# Reading a minibinder interface on thymidylate synthase

A tryptophan sits between a glycine and a proline in a loop near the target's C-terminus, at one edge of a site that also spans strands and a short helical stretch. The target is a Chloroflexota sequence listed as thymidylate synthase, possibly just one domain of it. The binder is a helical minibinder of 79 residues.

Target sequence: MHLHLNQPAVISEIVDGEAIVVNLESGAYYSMRASAGVIWAALLHGKDAQAIATLLGEVYAVPVEAVAHEVDIFIEQLLAEQLVVPAANPPEAMPPLSIDLPPDETFTPPLLEKYTDMADLLLLDPIHEVDAETGWPQPAPKRH

Starting binder: QEDRYEEYEKVLIRFIYFFIKAHRNPDDDEEEAREAILFFLAWFNQNGGPDGPPYRFYRIARRLLERLEERLARRRRRQ

Structure prediction before any mutation:
Amino acid sequence: MHLHLNQPAVISEIVDGEAIVVNLESGAYYSMRASAGVIWAALLHGKDAQAIATLLGEVYAVPVEAVAHEVDIFIEQLLAEQLVVPAANPPEAMPPLSIDLPPDETFTPPLLEKYTDMADLLLLDPIHEVDAETGWPQPAPKRH
Amino acid sequence: QEDRYEEYEKVLIRFIYFFIKAHRNPDDDEEEAREAILFFLAWFNQNGGPDGPPYRFYRIARRLLERLEERLARRRRRQ
């Protein structure tokens, strides 16, 4: 199963080695650091759960069996938050995203840090009758 | 301008990042977040319009700023 970023509703960027994600349809926003960030970056580069577990085993110097279940749980969370969607084809390759890991980082289970305190603000304008795709609430745009 | 639309999304996410940092350390990071949002809003006002950045990002940034200004005002009153 290939997973894609749920565009255009979900936007994402790596900032200072941390994955920041905003779901513009739910109004939630998220941070993924450490193992969560590694999983996120790998998913966007087309790795499946098995390949991600192998990657984590290499990065953290732990057996794949120690992390495989945590990867599956985390991917289920991403799907439940609608941050990723299934697709027939792998996503287009993107430049490597770098997640900052301290030297000698030990593996901890991935944490999806979710924030909803701005949901009332993030939802008000894009979902009413303005044209959110063009971004302006004007009548048909016109160019001279 | 497809590439400019992605640039606007990246700028908005950087404001969200500062707001996340303010969740973690409000005394040190809220003013930095405020300054970043103000810079974006000033830039947006100079570059906005039908051919410019999507208005939804301006409204999100403005509302983030309003929420942040309320938090800063509350902290100042709590001496």

None of these binders has been made or assayed, so all structures and binding effects are computed. Initially, binder helix 1 lies across the target's strands, while helix 3 meets the region from target M118 to the tryptophan, W136. Substitutions always refer to the binder, and each variant is compared with its parent, the best design up to that point.

## The target's methionine and strand face

Is the F44N/L64S variant going to bind the target worse?

Prediction: No, about equally. Binder F44, in helix 2, rests against target W136, and asparagine gives up that contact. In helix 3, L64 leans on target M118, whereas serine only grazes M118 and L121. Neither hydrophobic contact seems essential in this setting, and the starting design remains the parent.

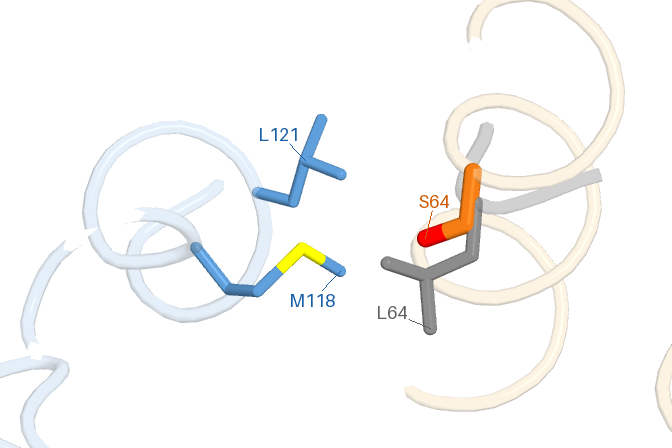
L64S near target M118 and L121, with the old binder laid onto the new pose, the old side chain gray, the new one orange and target residues blue. Here and below, any dashes link polar atoms that lie close in one sampled model; some don't hold up in repeat predictions, and the text doesn't count them.

Does K10R/R62Q compromise binding relative to the parent?

Prediction: No, it's a large improvement. In helix 1, K10 lies against target E13, which arginine merely brushes, and position 62 has no lasting contact either way. The binder resettles: its I16 reaches target M118, its F57 meets target L24, and its R56 hydrogen-bonds to the L24 backbone, while a few other contacts lapse. The new seating may explain the gain, but neither substitution can be credited alone. Both are carried forward.

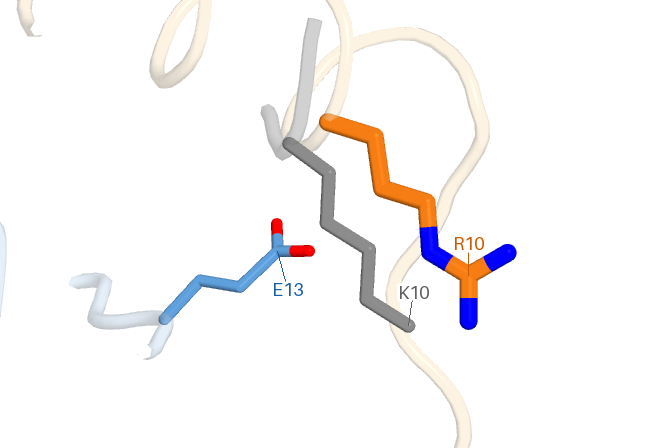
K10R beside target E13.

What's the verdict on F19Y?

Prediction: Unfavourable, with much weaker binding. F19, in helix 1, skims target Y29 and D117. Tyrosine's hydroxyl adds a hydrogen bond to D117, but the binder moves, parting its I16 from target V22 and its I20 from target S31. The bond apparently fails to repay the disturbed packing.

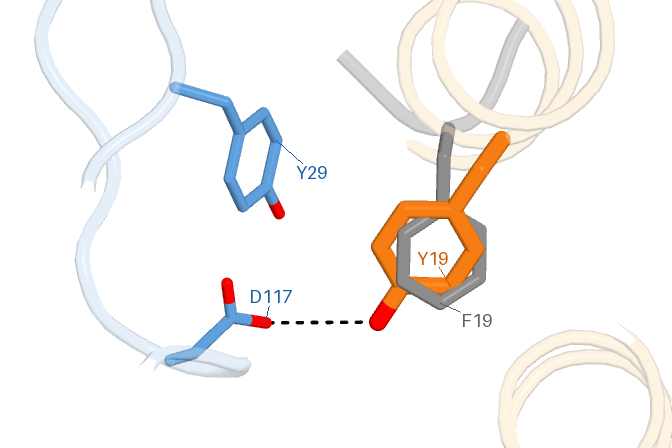
F19Y with target Y29 and D117.

What happens to binding when the binder carries F19L?

Prediction: It probably improves. Leucine sits against target Y29, which phenylalanine only skimmed, suggesting that a smaller nonpolar group fits this spot better. Elsewhere, binder R56 gains a hydrogen bond to the backbone of target E25, and binder R59 a salt bridge to target D125. F19L joins the parent.

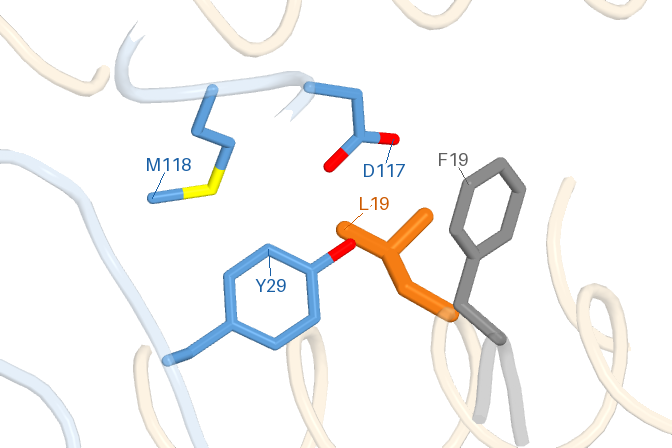
F19L among target Y29, D117 and M118.

## The strands and the C-terminal stretch

Quick check on I13A/R59L: gain, loss or wash?

Prediction: A large loss. Binder I13, in helix 1, covers target I11, S12, E13 and I20, but alanine reaches only E13 and I20. In helix 3, leucine trades R59's salt bridge with target D125 for contact with target L124. The binder also shifts. Thinner packing, the missing charge pair or both could be responsible.

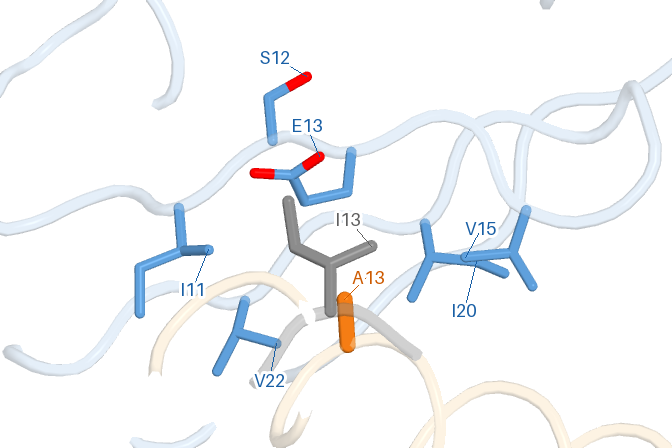
I13A over target I11, S12, E13, V15, I20 and V22.

Is the P54K variant going to bind the target worse?

Prediction: Yes, much worse. P54, in the loop before helix 3, only grazes target W136, and lysine finds no stable partner. The binder repositions, and its neighbouring Y55 loses W136. Proline restricts the backbone, so it may be holding the start of helix 3 in place.

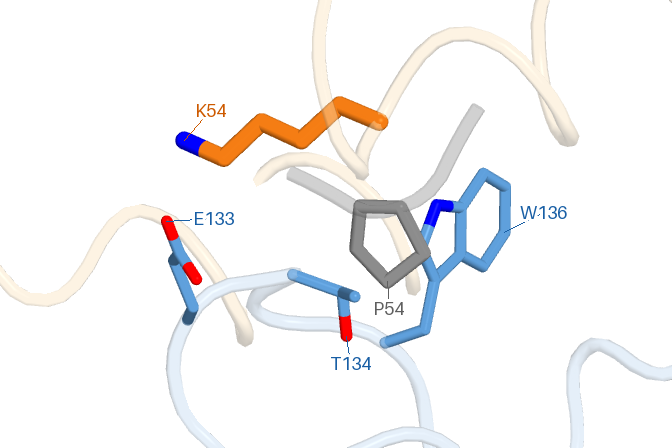
P54K near target E133, T134 and W136, with the old binder laid onto the new pose.

Does I13A/Y17R compromise binding relative to the parent?

Prediction: Yes, severely. Alanine again loses target I11 and S12. Y17, one helical turn along, lies on target V15 and I20 and hydrogen-bonds to target D16. Arginine retains V15 and I20 and forms salt bridges with D16 and E18, yet the binder is displaced. Those charge pairs do not rescue the combination, and the blame cannot be divided.

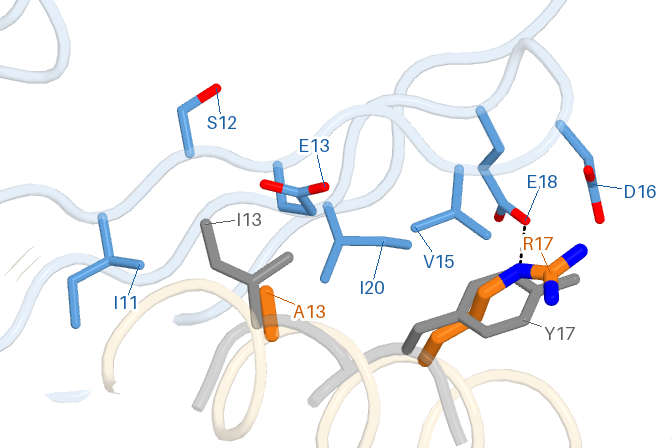
Y17R and I13A facing target I11, S12, E13, V15, D16, E18 and I20.

What's the verdict on L19Y/R59L?

Prediction: Strongly unfavourable. Tyrosine swaps L19's contact with target Y29 for a hydrogen bond to D117. Leucine at 59 meets target L121 and forfeits the D125 salt bridge. The binder shifts, and its I20 leaves target I20 and S31. This echoes F19Y, though either substitution could contribute.

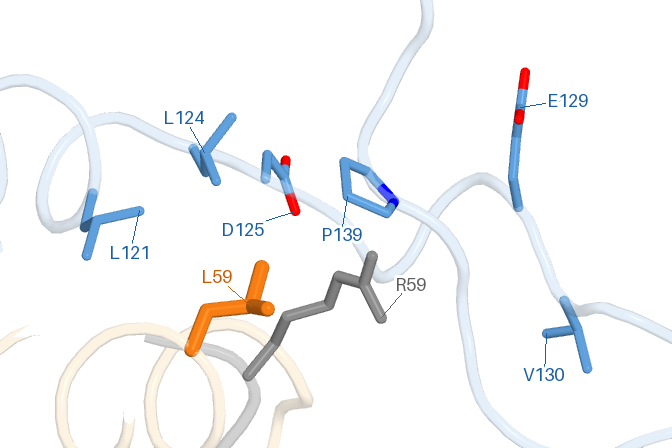
R59L near target L121, L124 and D125.

What happens to binding when the binder carries Y17R/R63A?

Prediction: It probably deteriorates sharply. Arginine at 17 replaces the hydrogen bond to target D16 with a salt bridge. In helix 3, R63 loses its own salt bridge to target D125, leaving alanine against L121. As the binder moves, its R56 releases the backbone of target L24 and E25. Either substitution might cause that wider disruption.

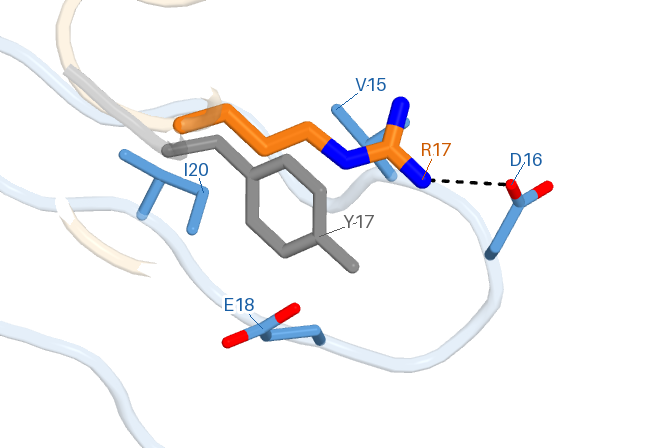
Y17R with target V15, D16, E18 and I20.

## The hydrophobic centre and the tryptophan loop

Quick check on R4I/I16V: gain, loss or wash?

Prediction: A gain. Position 4 stays clear of the target with either residue. Binder I16 sits among target I20, V22, Y29 and M118, and valine, one carbon smaller, keeps all but I20. It may fit more comfortably, but the contacts offer no clear explanation, and R4I could act indirectly. The pair enters the parent.

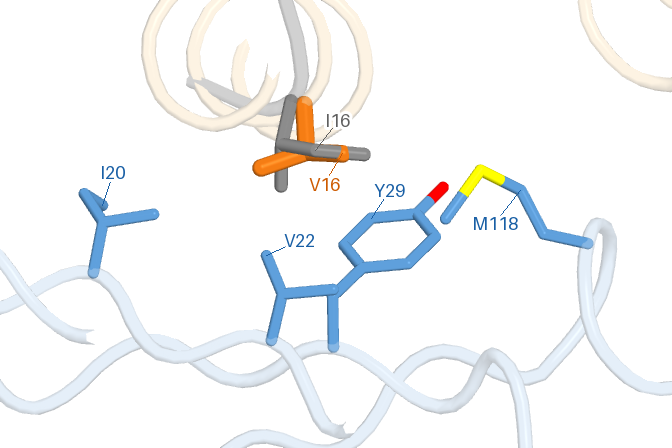
I16V among target I20, V22, Y29 and M118.

Is the Y55P variant going to bind the target worse?

Prediction: Yes, far worse. At the start of helix 3, Y55 lies along target G135, W136 and P137, a surface well suited to an aromatic ring. Proline just brushes W136, the binder slips, and its R56 loses the bonds to the target backbone. The missing ring is a likely cause, perhaps compounded by proline's backbone constraints.

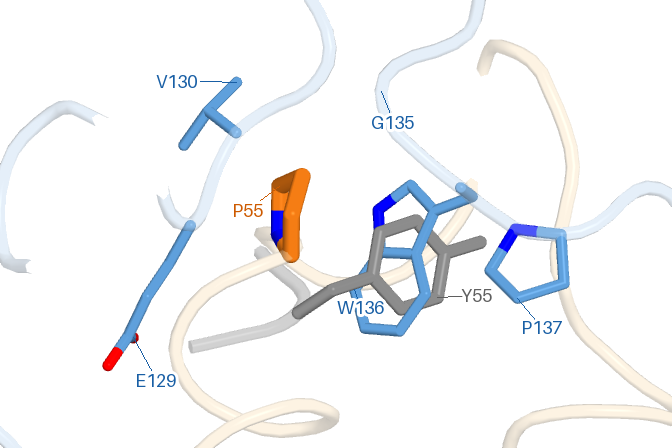
Y55P beside target G135, W136 and P137.

Does F57L/R59L compromise binding relative to the parent?

Prediction: Yes, greatly. In helix 3, F57 spans target L24, G27 and M118, while R59 pairs with target D125 and now also hydrogen-bonds to H128. Neither leucine holds a consistent contact, and the binder changes position. Both a hydrophobic and a polar attachment disappear, so their separate costs are unclear.

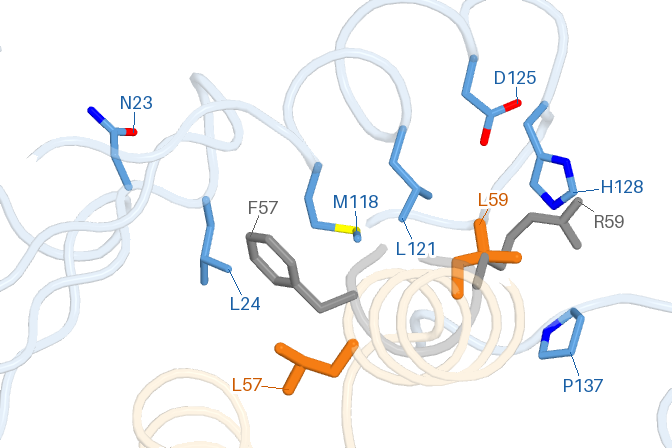
R59L and F57L near target L24, M118, D125 and H128.

## The margins of the interface

What's the verdict on R14L?

Prediction: Neutral, with binding essentially unchanged. R14, in helix 1, has no persistent target partner, and leucine only skims target V15. Binder F44 gains contact with target W136 without evident benefit. Position 14 appears peripheral, and the parent keeps its arginine.

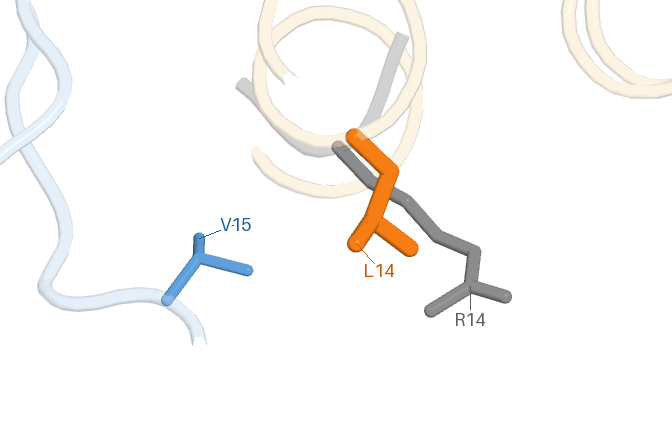
R14L beside target V15.

What happens to binding when the binder carries Q1S/N45E?

Prediction: It probably stays level. Neither the N-terminal residue nor position 45 in helix 2 engages the target, before or after. Binder Y55 loses contact with target W136, which suggests that this contact alone does not account for the Y55P result. The parent is unchanged.

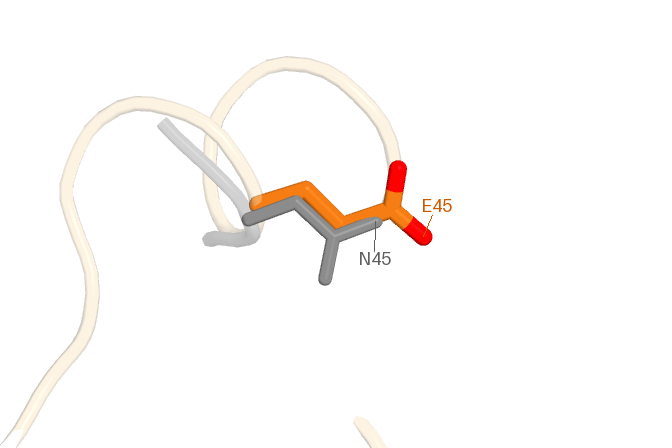
N45E, with no target residue close enough to be drawn.

Quick check on D3E/F15I: gain, loss or wash?

Prediction: A loss. Position 3, in the N-terminal loop, remains away from the target. F15, in helix 1, reaches target M118, but isoleucine does not. The binder shifts, and its R56 and F57 both leave target L24. Losing the ring beside methionine is the more obvious suspect, although D3E is not excluded.

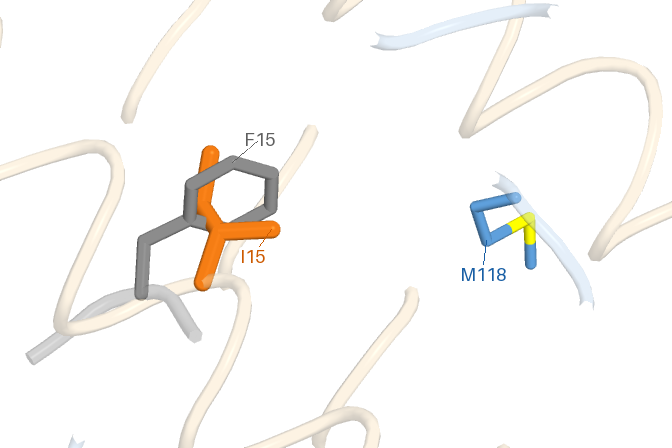
F15I near target M118.

## The acidic patches and neighbouring strands

Is the Y17R/L41K variant going to bind the target worse?

Prediction: Yes, much worse. Arginine again keeps target V15 and I20 and pairs with D16, while position 41 in helix 2 contacts the target with neither residue. The binder moves, and its F15 loses target M118. Y17R keeps appearing in poor variants, hinting that tyrosine's flat ring matters, but L41K might also disturb the binder's fold.

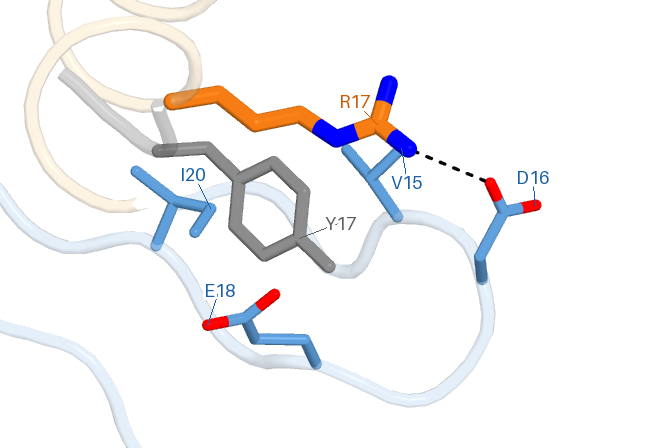
Y17R facing target V15, D16, E18 and I20.

Does R59L compromise binding relative to the parent?

Prediction: Yes, badly. Leucine touches target L124 but cannot replace arginine's salt bridge to D125 or its hydrogen bond to H128. Binder R56 also loses its bond to the target E25 backbone. This variant isolates R59L, suggesting that the site needs polar partners and that R59L could explain much of the earlier losses involving it.

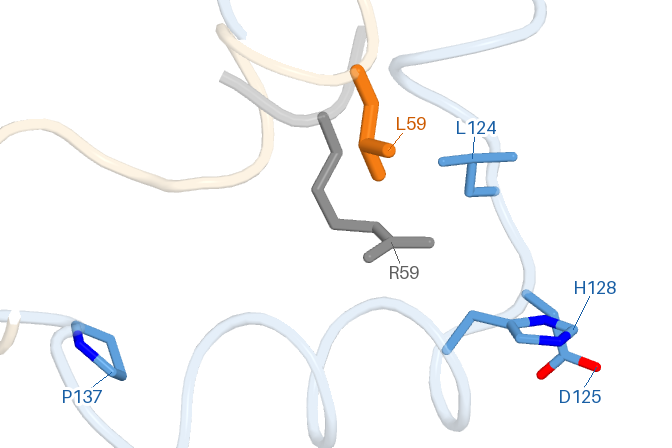
R59L among target L124, D125, H128 and P137.

What's the verdict on Y17R/L19Y?

Prediction: Very unfavourable. Arginine forms its salt bridge to target D16. Tyrosine at 19 retains target Y29, adds M118 and hydrogen-bonds to D117. Despite these local additions, the binder is reseated, its F15 leaves M118, and its R56 loses the target backbone. The new interactions may come at the expense of the overall fit.

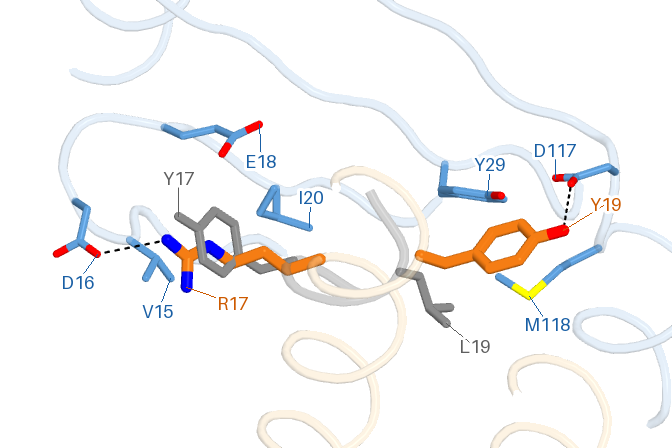
Y17R and L19Y with target V15, D16, I20, Y29, D117 and M118.

What happens to binding when the binder carries I13L/R56I?

Prediction: It probably falls steeply. Leucine preserves I13's contacts with target I11, S12, E13 and I20. Isoleucine cannot make R56's side-chain hydrogen bonds to the backbone of target L24 and E25, and only grazes target L121. The binder shifts, pulling its F57 off target G27 and M118. R56I looks the likelier cause, though it is not tried alone.

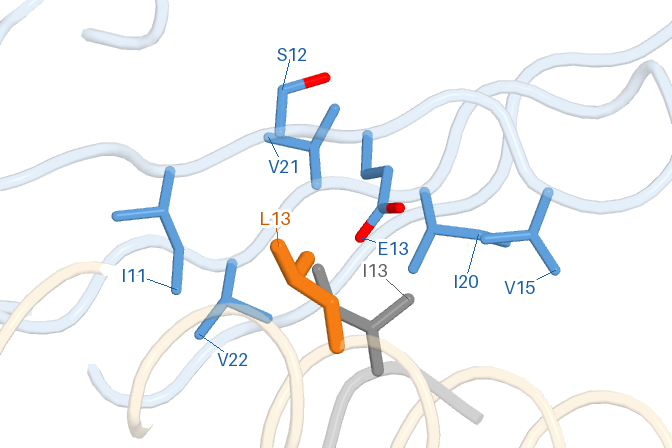
I13L over target I11, S12, E13 and I20.

## The whole interface

The best design carries R4I/K10R/I16V/F19L/R62Q. It is predicted to bind far better than the starting design, and its interface is modelled with confidence.

Final binder: QEDIYEEYERVLIRFVYFLIKAHRNPDDDEEEAREAILFFLAWFNQNGGPDGPPYRFYRIAQRLLERLEERLARRRRRQ

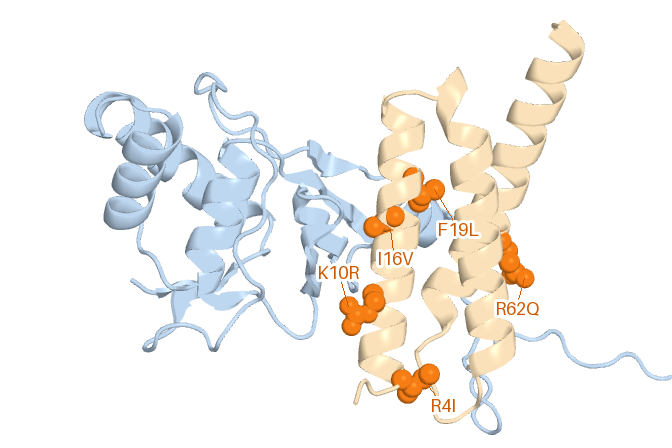
The whole final complex, with the target pale blue, the binder pale orange and the side chains that differ from the start as orange spheres.

What does this target want from a binder? Across its strands and M118, the predictions favor well-fitted nonpolar side chains: binder I13 over target I11 and I20, V16 and L19 against target Y29, and F15 and F57 beside target M118. Binder Y17 covers target V15 while bonding to D16, and binder Y55 lies along the tryptophan loop. Of these, only positions 19 and 55 are changed in isolation.

Around that centre, the predictions favor arginines with specific partners: R59 for target D125 and H128 and, less certainly, R56 for the backbone of target L24 and E25 and R63 for D125. Binder I20, H23, R24 and I60 also carry the modelled interface, but are never varied.

The predictions argue against tyrosine at 19, lysine in place of P54, proline at 55 and leucine at 59. Arginine at 17 and alanine at 13 are suspect, though seen only in combinations. Binder positions 1, 14 and 45 look tolerant. Overall, the predictions favor preserving how both contacting helices sit on the target over adding an isolated hydrogen bond or salt bridge.